Researcher: The target is the Antitoxin SocA-like Panacea domain-containing protein.

Target sequence: MASVYDIAKSFLLLDDKNDGEGITNLKLQKLVYYTQGFHLAIFDKPLFDEEIKAWKQGPVVLDLYQAYKKHAKDCLPLPDDFSLEQLSKDEFELVEEVYRVFGQYAAWKLREMTHEEPPWKNQEFDMGVIPKSELKDYFKTRLN

Starting binder: HELTYAQKMRRVKRRLNGRLEAFLMEFGQRYSQETIREMYRRAPEIVEEAFAQGISAEALLAAI

Co-folded model of the target and the binder:
Amino acid sequence: MASVYDIAKSFLLLDDKNDGEGITNLKLQKLVYYTQGFHLAIFDKPLFDEEIKAWKQGPVVLDLYQAYKKHAKDCLPLPDDFSLEQLSKDEFELVEEVYRVFGQYAAWKLREMTHEEPPWKNQEFDMGVIPKSELKDYFKTRLN
Amino acid sequence: HELTYAQKMRRVKRRLNGRLEAFLMEFGQRYSQETIREMYRRAPEIVEEAFAQGISAEALLAAI
């Protein structure tokens, strides 16, 4: 089981490696959300234990949001305490694929996409925890 | 050497967008989805208008 923080750092390093335009806290939340969803669908187990909540601005891992909140107006800094080689092969390939597919979108676009999908929609009025079972069921339909 | 006009505008747009994102993460539940969409739509237009009026990227970055 990985840490959501390691997955987040992986996206920051990968974005830098690919000369990306930078990742904000909001964009990071969406990327880790999609990674967890696809991991549940592909491997039938969670990538990380932390819960995902259906906030107004889309799915959010609260502890991750708080850890990066102080960089609110800027793209997040590159980590200096993690390397992509620390990921397993399966983890790295998934992170890379999620970055390739979803990293092309601006954070607000990713937010709009999550608002159209059942996992967030089913919890939107309660701002509740998005059940892992709903993530798995939905993302299995997206593997094709 | 010096950033191009387009690069400077992108930098200002990113700073303003980041500010908007942070604001809405904290206070967004007070606004309708339509209002939030309008805020995101308007932010880059405001930067474009400021550049068209001759306001420098440096001044805008200092103000944001």
């Amino acid at each position: 089981m990985a840490s959501v923080y390691d997955i987040a750092k992986s996206f920051l390093l990968l974005d830098d490696k690919n000369d990306g335009e930078g990742i904000t806290n909001l964009k990071l939340q969406k990327l880790v959300y999609y990674t967890q969803g696809f991991h549940l669908a592909i491997f039938d187990k969670p990538l990380f234990d932390e819960e995902i909540k259906a906030w107004k601005q889309g799915p959010v891992v609260l502890d991750l949001y708080q850890a990066y909140k102080k960089h609110a107006k800027d793209c997040l800094p590159l980590p200096d305490d993690f390397s992509l080689e620390q990921l397993s092969k399966d983890e790295f390939e998934l992170v890379e694929e999620v970055y390739r597919v979803f990293g092309q979108y601006a954070a607000w676009k990713l937010r709009e996409m999550t608002h159209e999908e059942p996992p967030w929609k089913n919890q939107e009025f309660d701002m509740g925890v998005i059940p892992k079972s709903e993530l798995k069921d939905y993302f299995k339909t997206r593997l094709n | 050497h010096e950033l191009t006009y387009a690069q400077k505008m992108r930098r200002v747009k990113r700073r303003l967008n980041g500010r908007l994102e942070a604001f809405l993460m904290e206070f967004g539940q007070r606004y309708s989805q339509e209002t939030i969409r309008e805020m995101y739509r308007r932010a880059p237009e405001i930067v474009e208008e400021a550049f068209a009026q001759g306001i420098s990227a440096e001044a805008l970055l200092a103000a944001i």

Modeller: Every structure and binding outcome here is computed, not measured.

Researcher: The first round combines E26R and R37P. In the binder, Glu26 on helix 1 has no steady partner, while Arg37 on helix 2 forms a salt bridge with target Glu112. Could these substitutions cost some grip?

Modeller: Yes, the predicted grip loosens, and no reliable pose emerges. Proline removes the bridging charge and may distort the helix, though either substitution could be responsible.

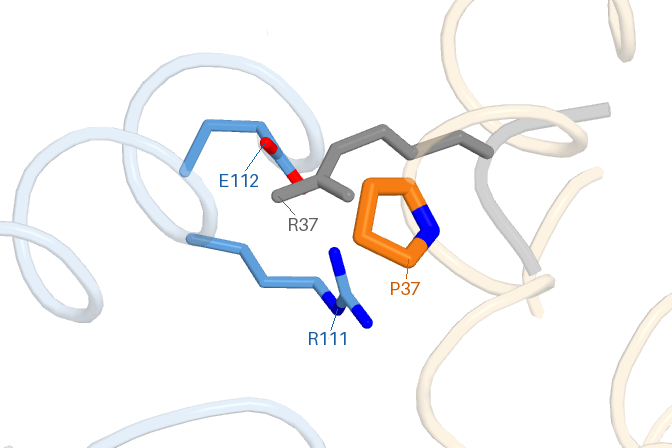
R37P overlaid on the earlier pose, with the old side chain gray, the new orange, and target Arg111 and Glu112 blue. Dashes in these pictures mark polar contacts in a single prediction; some don't hold up in repeat predictions, and the text doesn't count them.

Researcher: Back on the starting design, E26V accompanies R10V, replacing a helix 1 arginine that pairs with target Glu21. Does that improve or worsen binding?

Modeller: It worsens predicted binding, leaving the placement uncertain. Valine cannot form that salt bridge, but neither change is isolated.

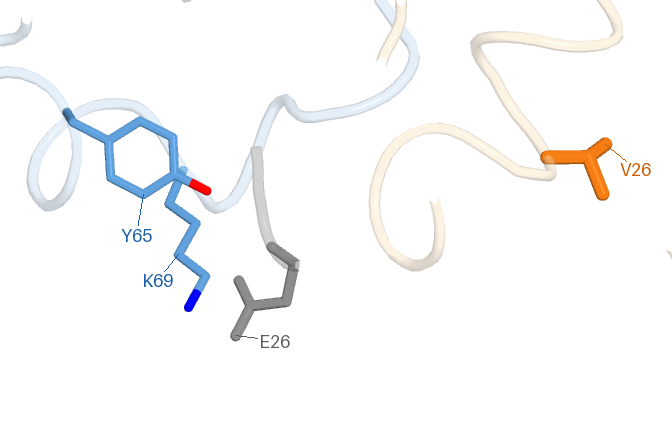
E26V overlaid on the earlier pose, near target Tyr65 and Lys69.

Researcher: On helix 1, binder Glu21 hydrogen-bonds to target Thr24 and rests against it and Leu26; binder Gln29 grazes target Lys56. Does E21A with Q29V compromise binding?

Modeller: Yes, predicted binding suffers, with no settled pose. Losing the hydrogen bond may matter, as may valine's poor fit to helices.

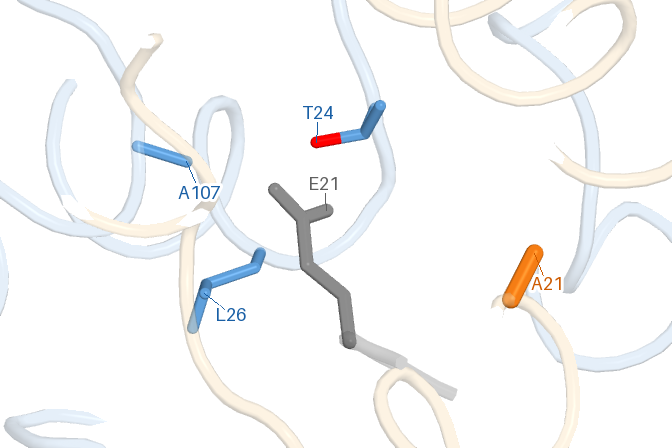
E21A overlaid on the earlier pose, near target Thr24, Leu26 and Ala107.

Researcher: Binder Arg15, on helix 1, bridges to target Asp74 and lies against the similarly charged Lys73. Could R15K cost some grip?

Modeller: Yes, the modelled grip loosens and the pose is doubtful. Charge is preserved, so arginine's reach or branched tip probably matters.

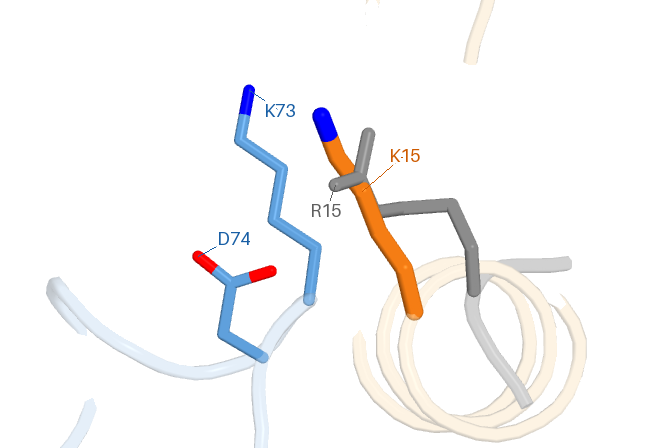
R15K beside target Lys73 and Asp74.

Researcher: Binder Met25, on helix 1, nestles against target Trp55, Gln57, Val60 and Tyr65. Does M25S with R15K help or hurt?

Modeller: It hurts predicted binding, and the docking is unclear. Serine probably leaves that patch unfilled, but R15K already does harm alone.

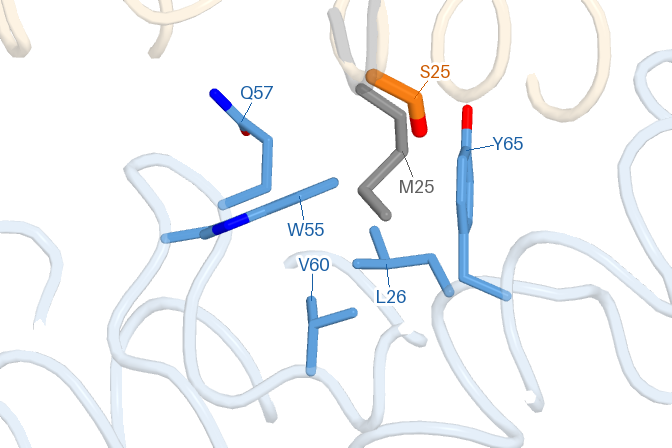
M25S overlaid on the earlier pose, near target Trp55, Gln57, Val60 and Tyr65.

Researcher: Binder Arg19 leans on target Lys73 despite their shared charge. Does R19P compromise binding relative to the running best?

Modeller: Yes, it is predicted to, with no dependable pose. Proline likely disrupts helix 1, outweighing any relief from repulsion.

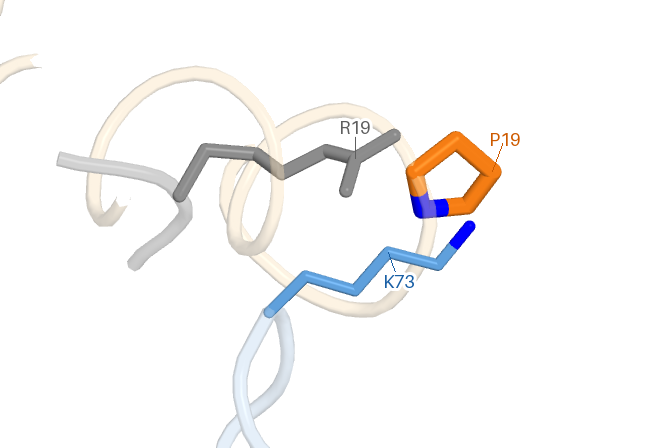
R19P overlaid on the earlier pose, near target Lys73.

Researcher: Binder Gln33, on helix 2, touches target Lys56 and hydrogen-bonds to Arg111 and His115. Could Q33T with R15K weaken the hold?

Modeller: Yes, the predicted hold weakens and the placement is unresolved. Threonine may be too short for those bonds, though R15K confounds the comparison.

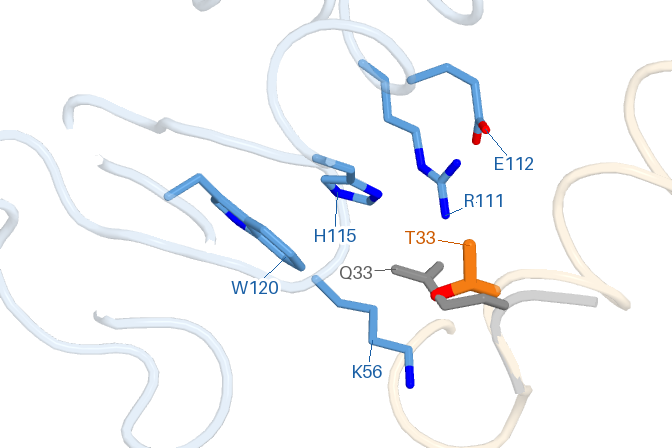
Q33T overlaid on the earlier pose, near target Lys56, Arg111 and His115.

Researcher: Binder Glu26 makes no lasting target contact. Can you tell me whether E26Y alone improves or worsens binding?

Modeller: It worsens computed binding and gives no trustworthy pose. The contacts don't explain why.

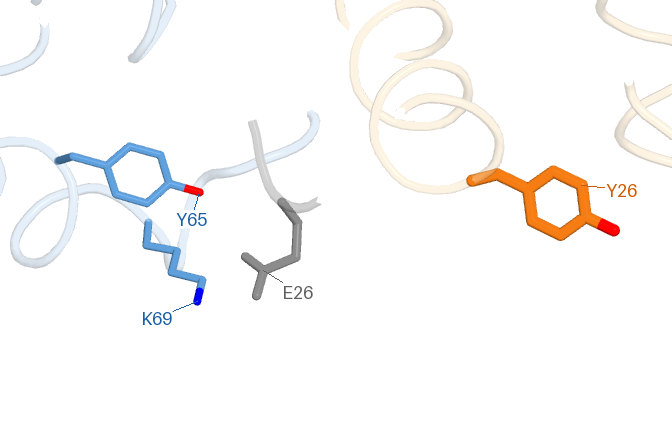
E26Y overlaid on the earlier pose, near target Tyr65 and Lys69.

Researcher: R37E changes the binder's salt-bridge partner for target Glu112. Does it compromise binding?

Modeller: Yes, predicted binding falls, with no clear docking. Two acids facing each other would likely repel.

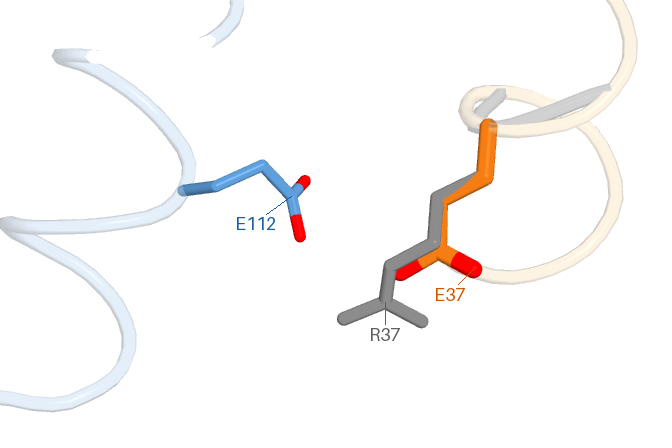
R37E overlaid on the earlier pose, near target Glu112.

Researcher: Ser32, in a binder loop, only brushes target Lys56. Could S32Q cost some grip?

Modeller: Yes, the modelled grip loosens and the pose is uncertain. So faint a contact offers little explanation.

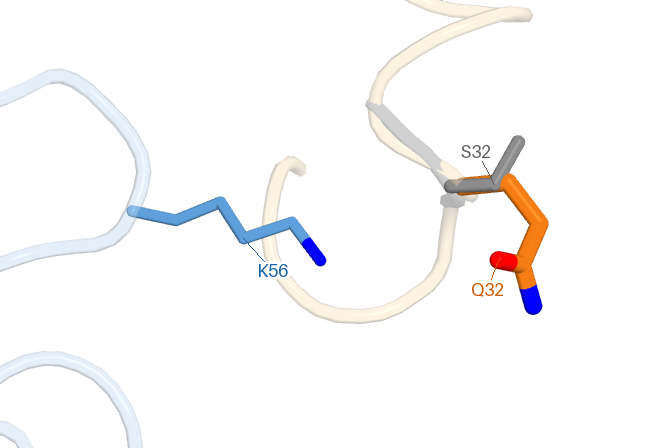
S32Q overlaid on the earlier pose, near target Lys56.

Researcher: E21L replaces the binder glutamate lying against target Thr24 and Leu26. Is binding better or worse?

Modeller: Worse, by prediction, with no convincing placement. Leucine, like alanine, lacks a hydrogen-bonding side chain, suggesting that Thr24 needs a polar partner.

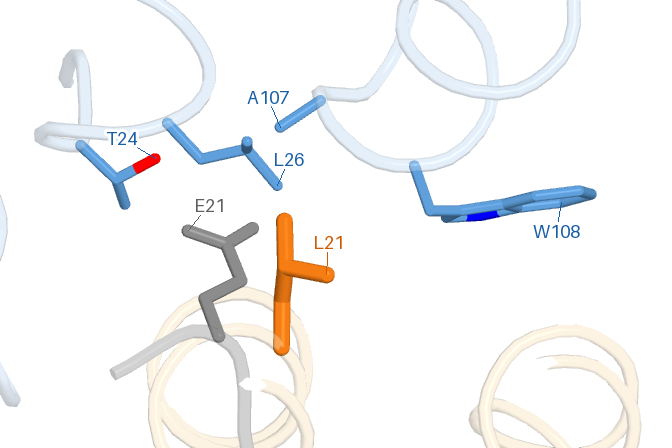
E21L overlaid on the earlier pose, near target Thr24, Leu26 and Trp108.

Researcher: Does E21D, at that same position facing target Thr24 and Leu26, compromise binding?

Modeller: No, it's a large predicted improvement and becomes the running best. Aspartate keeps the hydrogen bond and packing while the pose shifts. Binder Arg10 and Arg14 gain hydrogen bonds to the target backbone at Gly20, and binder Arg19 gains one at Lys73, no longer crowding its charge. Binder Arg10 loses its salt bridge, and binder Ala22 leaves target Ala72. The shorter acid plausibly lets helix 1 seat better.

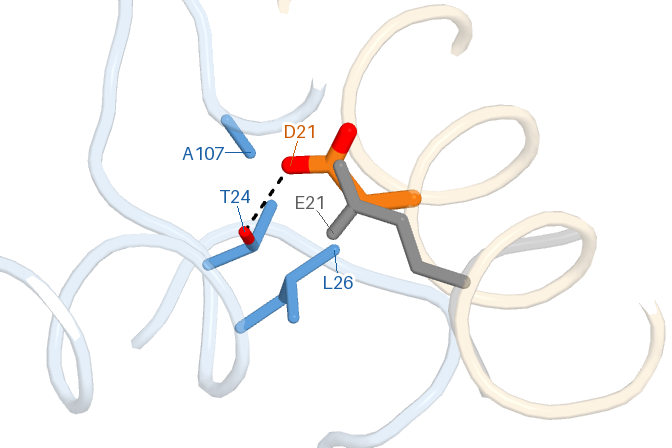
E21D beside target Thr24, Leu26 and Ala107.

Researcher: From that design, the next round combines D21E and L24F. Binder Asp21 bonds to target Thr24, while its helix neighbour Leu24 sits against target Leu26, Trp108 and Arg111. Could this cost some grip?

Modeller: Yes, the predicted grip loosens greatly, with no reliable pose. Restoring the longer acid could explain that by itself, so phenylalanine's effect is unclear. Asp21 and Leu24 stay.

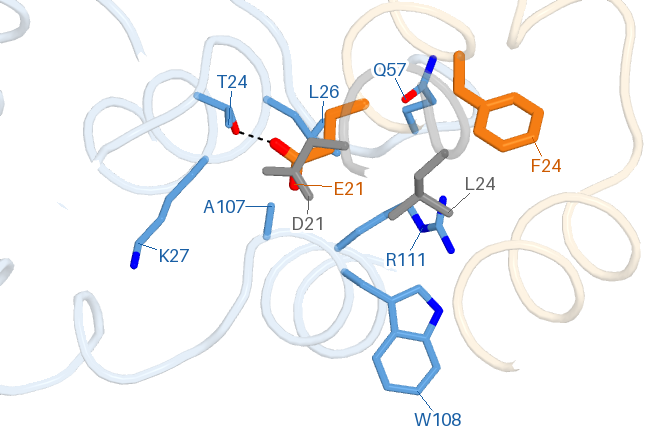
D21E and L24F beside target Thr24, Leu26, Trp108 and Arg111.

Researcher: On helix 1, binder Asn17 skims target Glu21, Gly22, Thr24 and Cys75; binder Gly18 skims target Thr24 and Ala72 through Cys75. Does N17K with G18W improve or worsen binding?

Modeller: It improves predicted binding, and both substitutions carry forward. Lys17 has no steady partner, but Trp18 hydrogen-bonds to target Glu21's backbone and covers target Gly22, Thr24, Asp74 and Cys75. Binder Met25 gains contact with target Leu26, while the bonds to target Gly20 disappear, as does binder Ala22's contact with target Lys73. The large ring probably fills space between target loops, though neither substitution is tested alone.

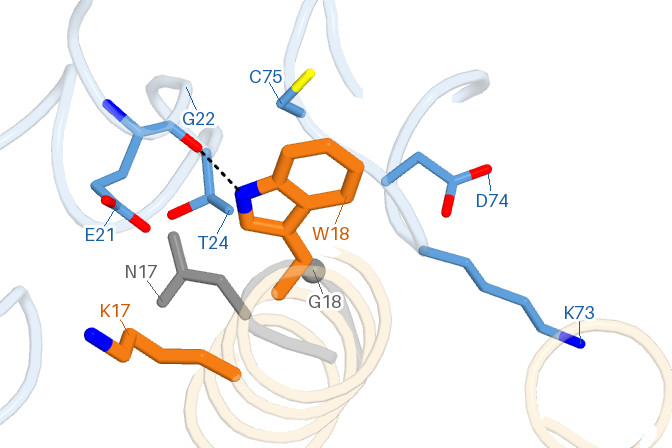
G18W and N17K beside target Glu21, Gly22, Thr24, Asp74 and Cys75.

Researcher: Binder Asp21 still bonds to target Thr24, and binder Leu24 meets target Leu26, Trp108 and Arg111. Does D21S with L24A compromise binding relative to the running best?

Modeller: Yes, predicted binding drops sharply and the placement is unresolved. Serine may not reach Thr24 and alanine may leave a cavity; their effects can't be separated.

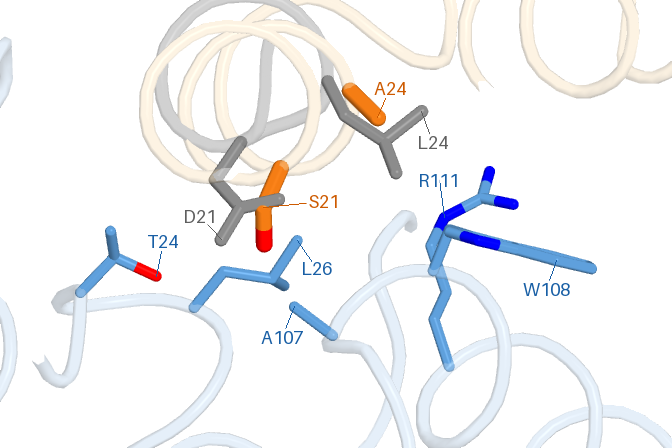
L24A and D21S overlaid on the earlier pose, near target Thr24, Leu26, Trp108 and Arg111.

Researcher: Binder Trp18 lies against the target loops, and binder Arg19 bonds to target Lys73's backbone and bridges to Asp74. Does W18G with R19E help or hurt?

Modeller: It hurts predicted binding greatly, leaving no settled pose. Removing the ring likely sacrifices packing, and glutamate may repel target Asp74. Either could dominate.

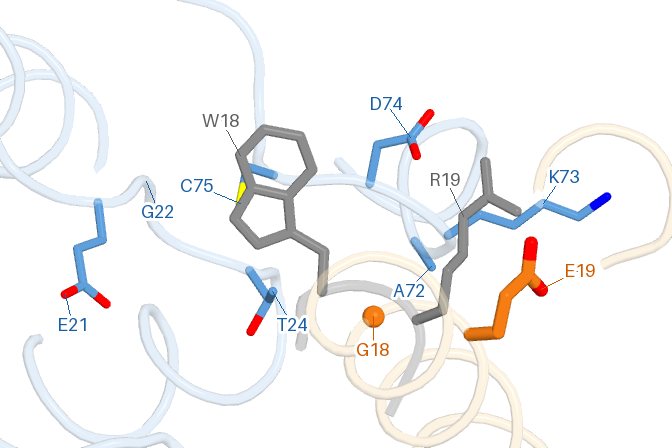
W18G and R19E beside target Gly22, Thr24, Lys73, Asp74 and Cys75.

Researcher: Which design ranks best overall?

Modeller: The one carrying N17K, G18W and E21D, predicted to bind far better than the start, with a confidently modelled interface.

Its sequence: HELTYAQKMRRVKRRLKWRLDAFLMEFGQRYSQETIREMYRRAPEIVEEAFAQGISAEALLAAI

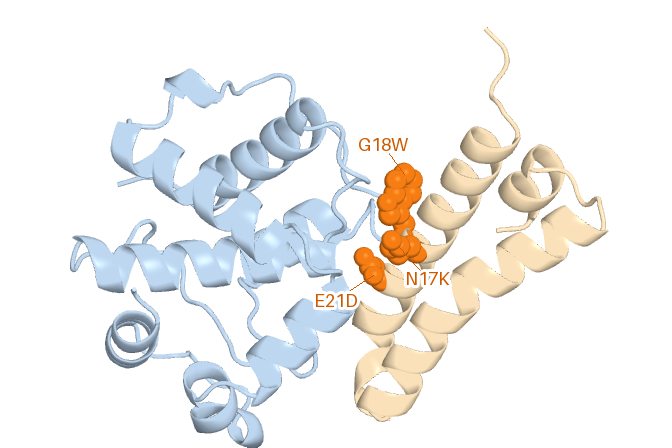
The final complex, target pale blue and binder pale orange, with side chains that differ from the start as orange spheres.

Researcher: What does this target want from a binder?

Modeller: On helix 1, the predictions favor a short acid at 21 for target Thr24, arginines at 15 and 19 for target Asp74, and tryptophan at 18, tested alongside Lys17, against the loops. Hydrophobic Leu24 and Met25 cover the target's Leu26, Tyr65 and Trp108. On helix 2, the favored design offers polar Gln33 to target Arg111 and Glu112, positive Arg37 to that same glutamate, and aromatic Tyr40, never varied, to target Trp108.

The predictions disfavor proline in these helices, acids facing target Asp74 or Glu112, lysine at binder position 15, and longer or nonpolar side chains at 21. They also favor keeping binder Glu26 and Ser32, despite how little either touches the target.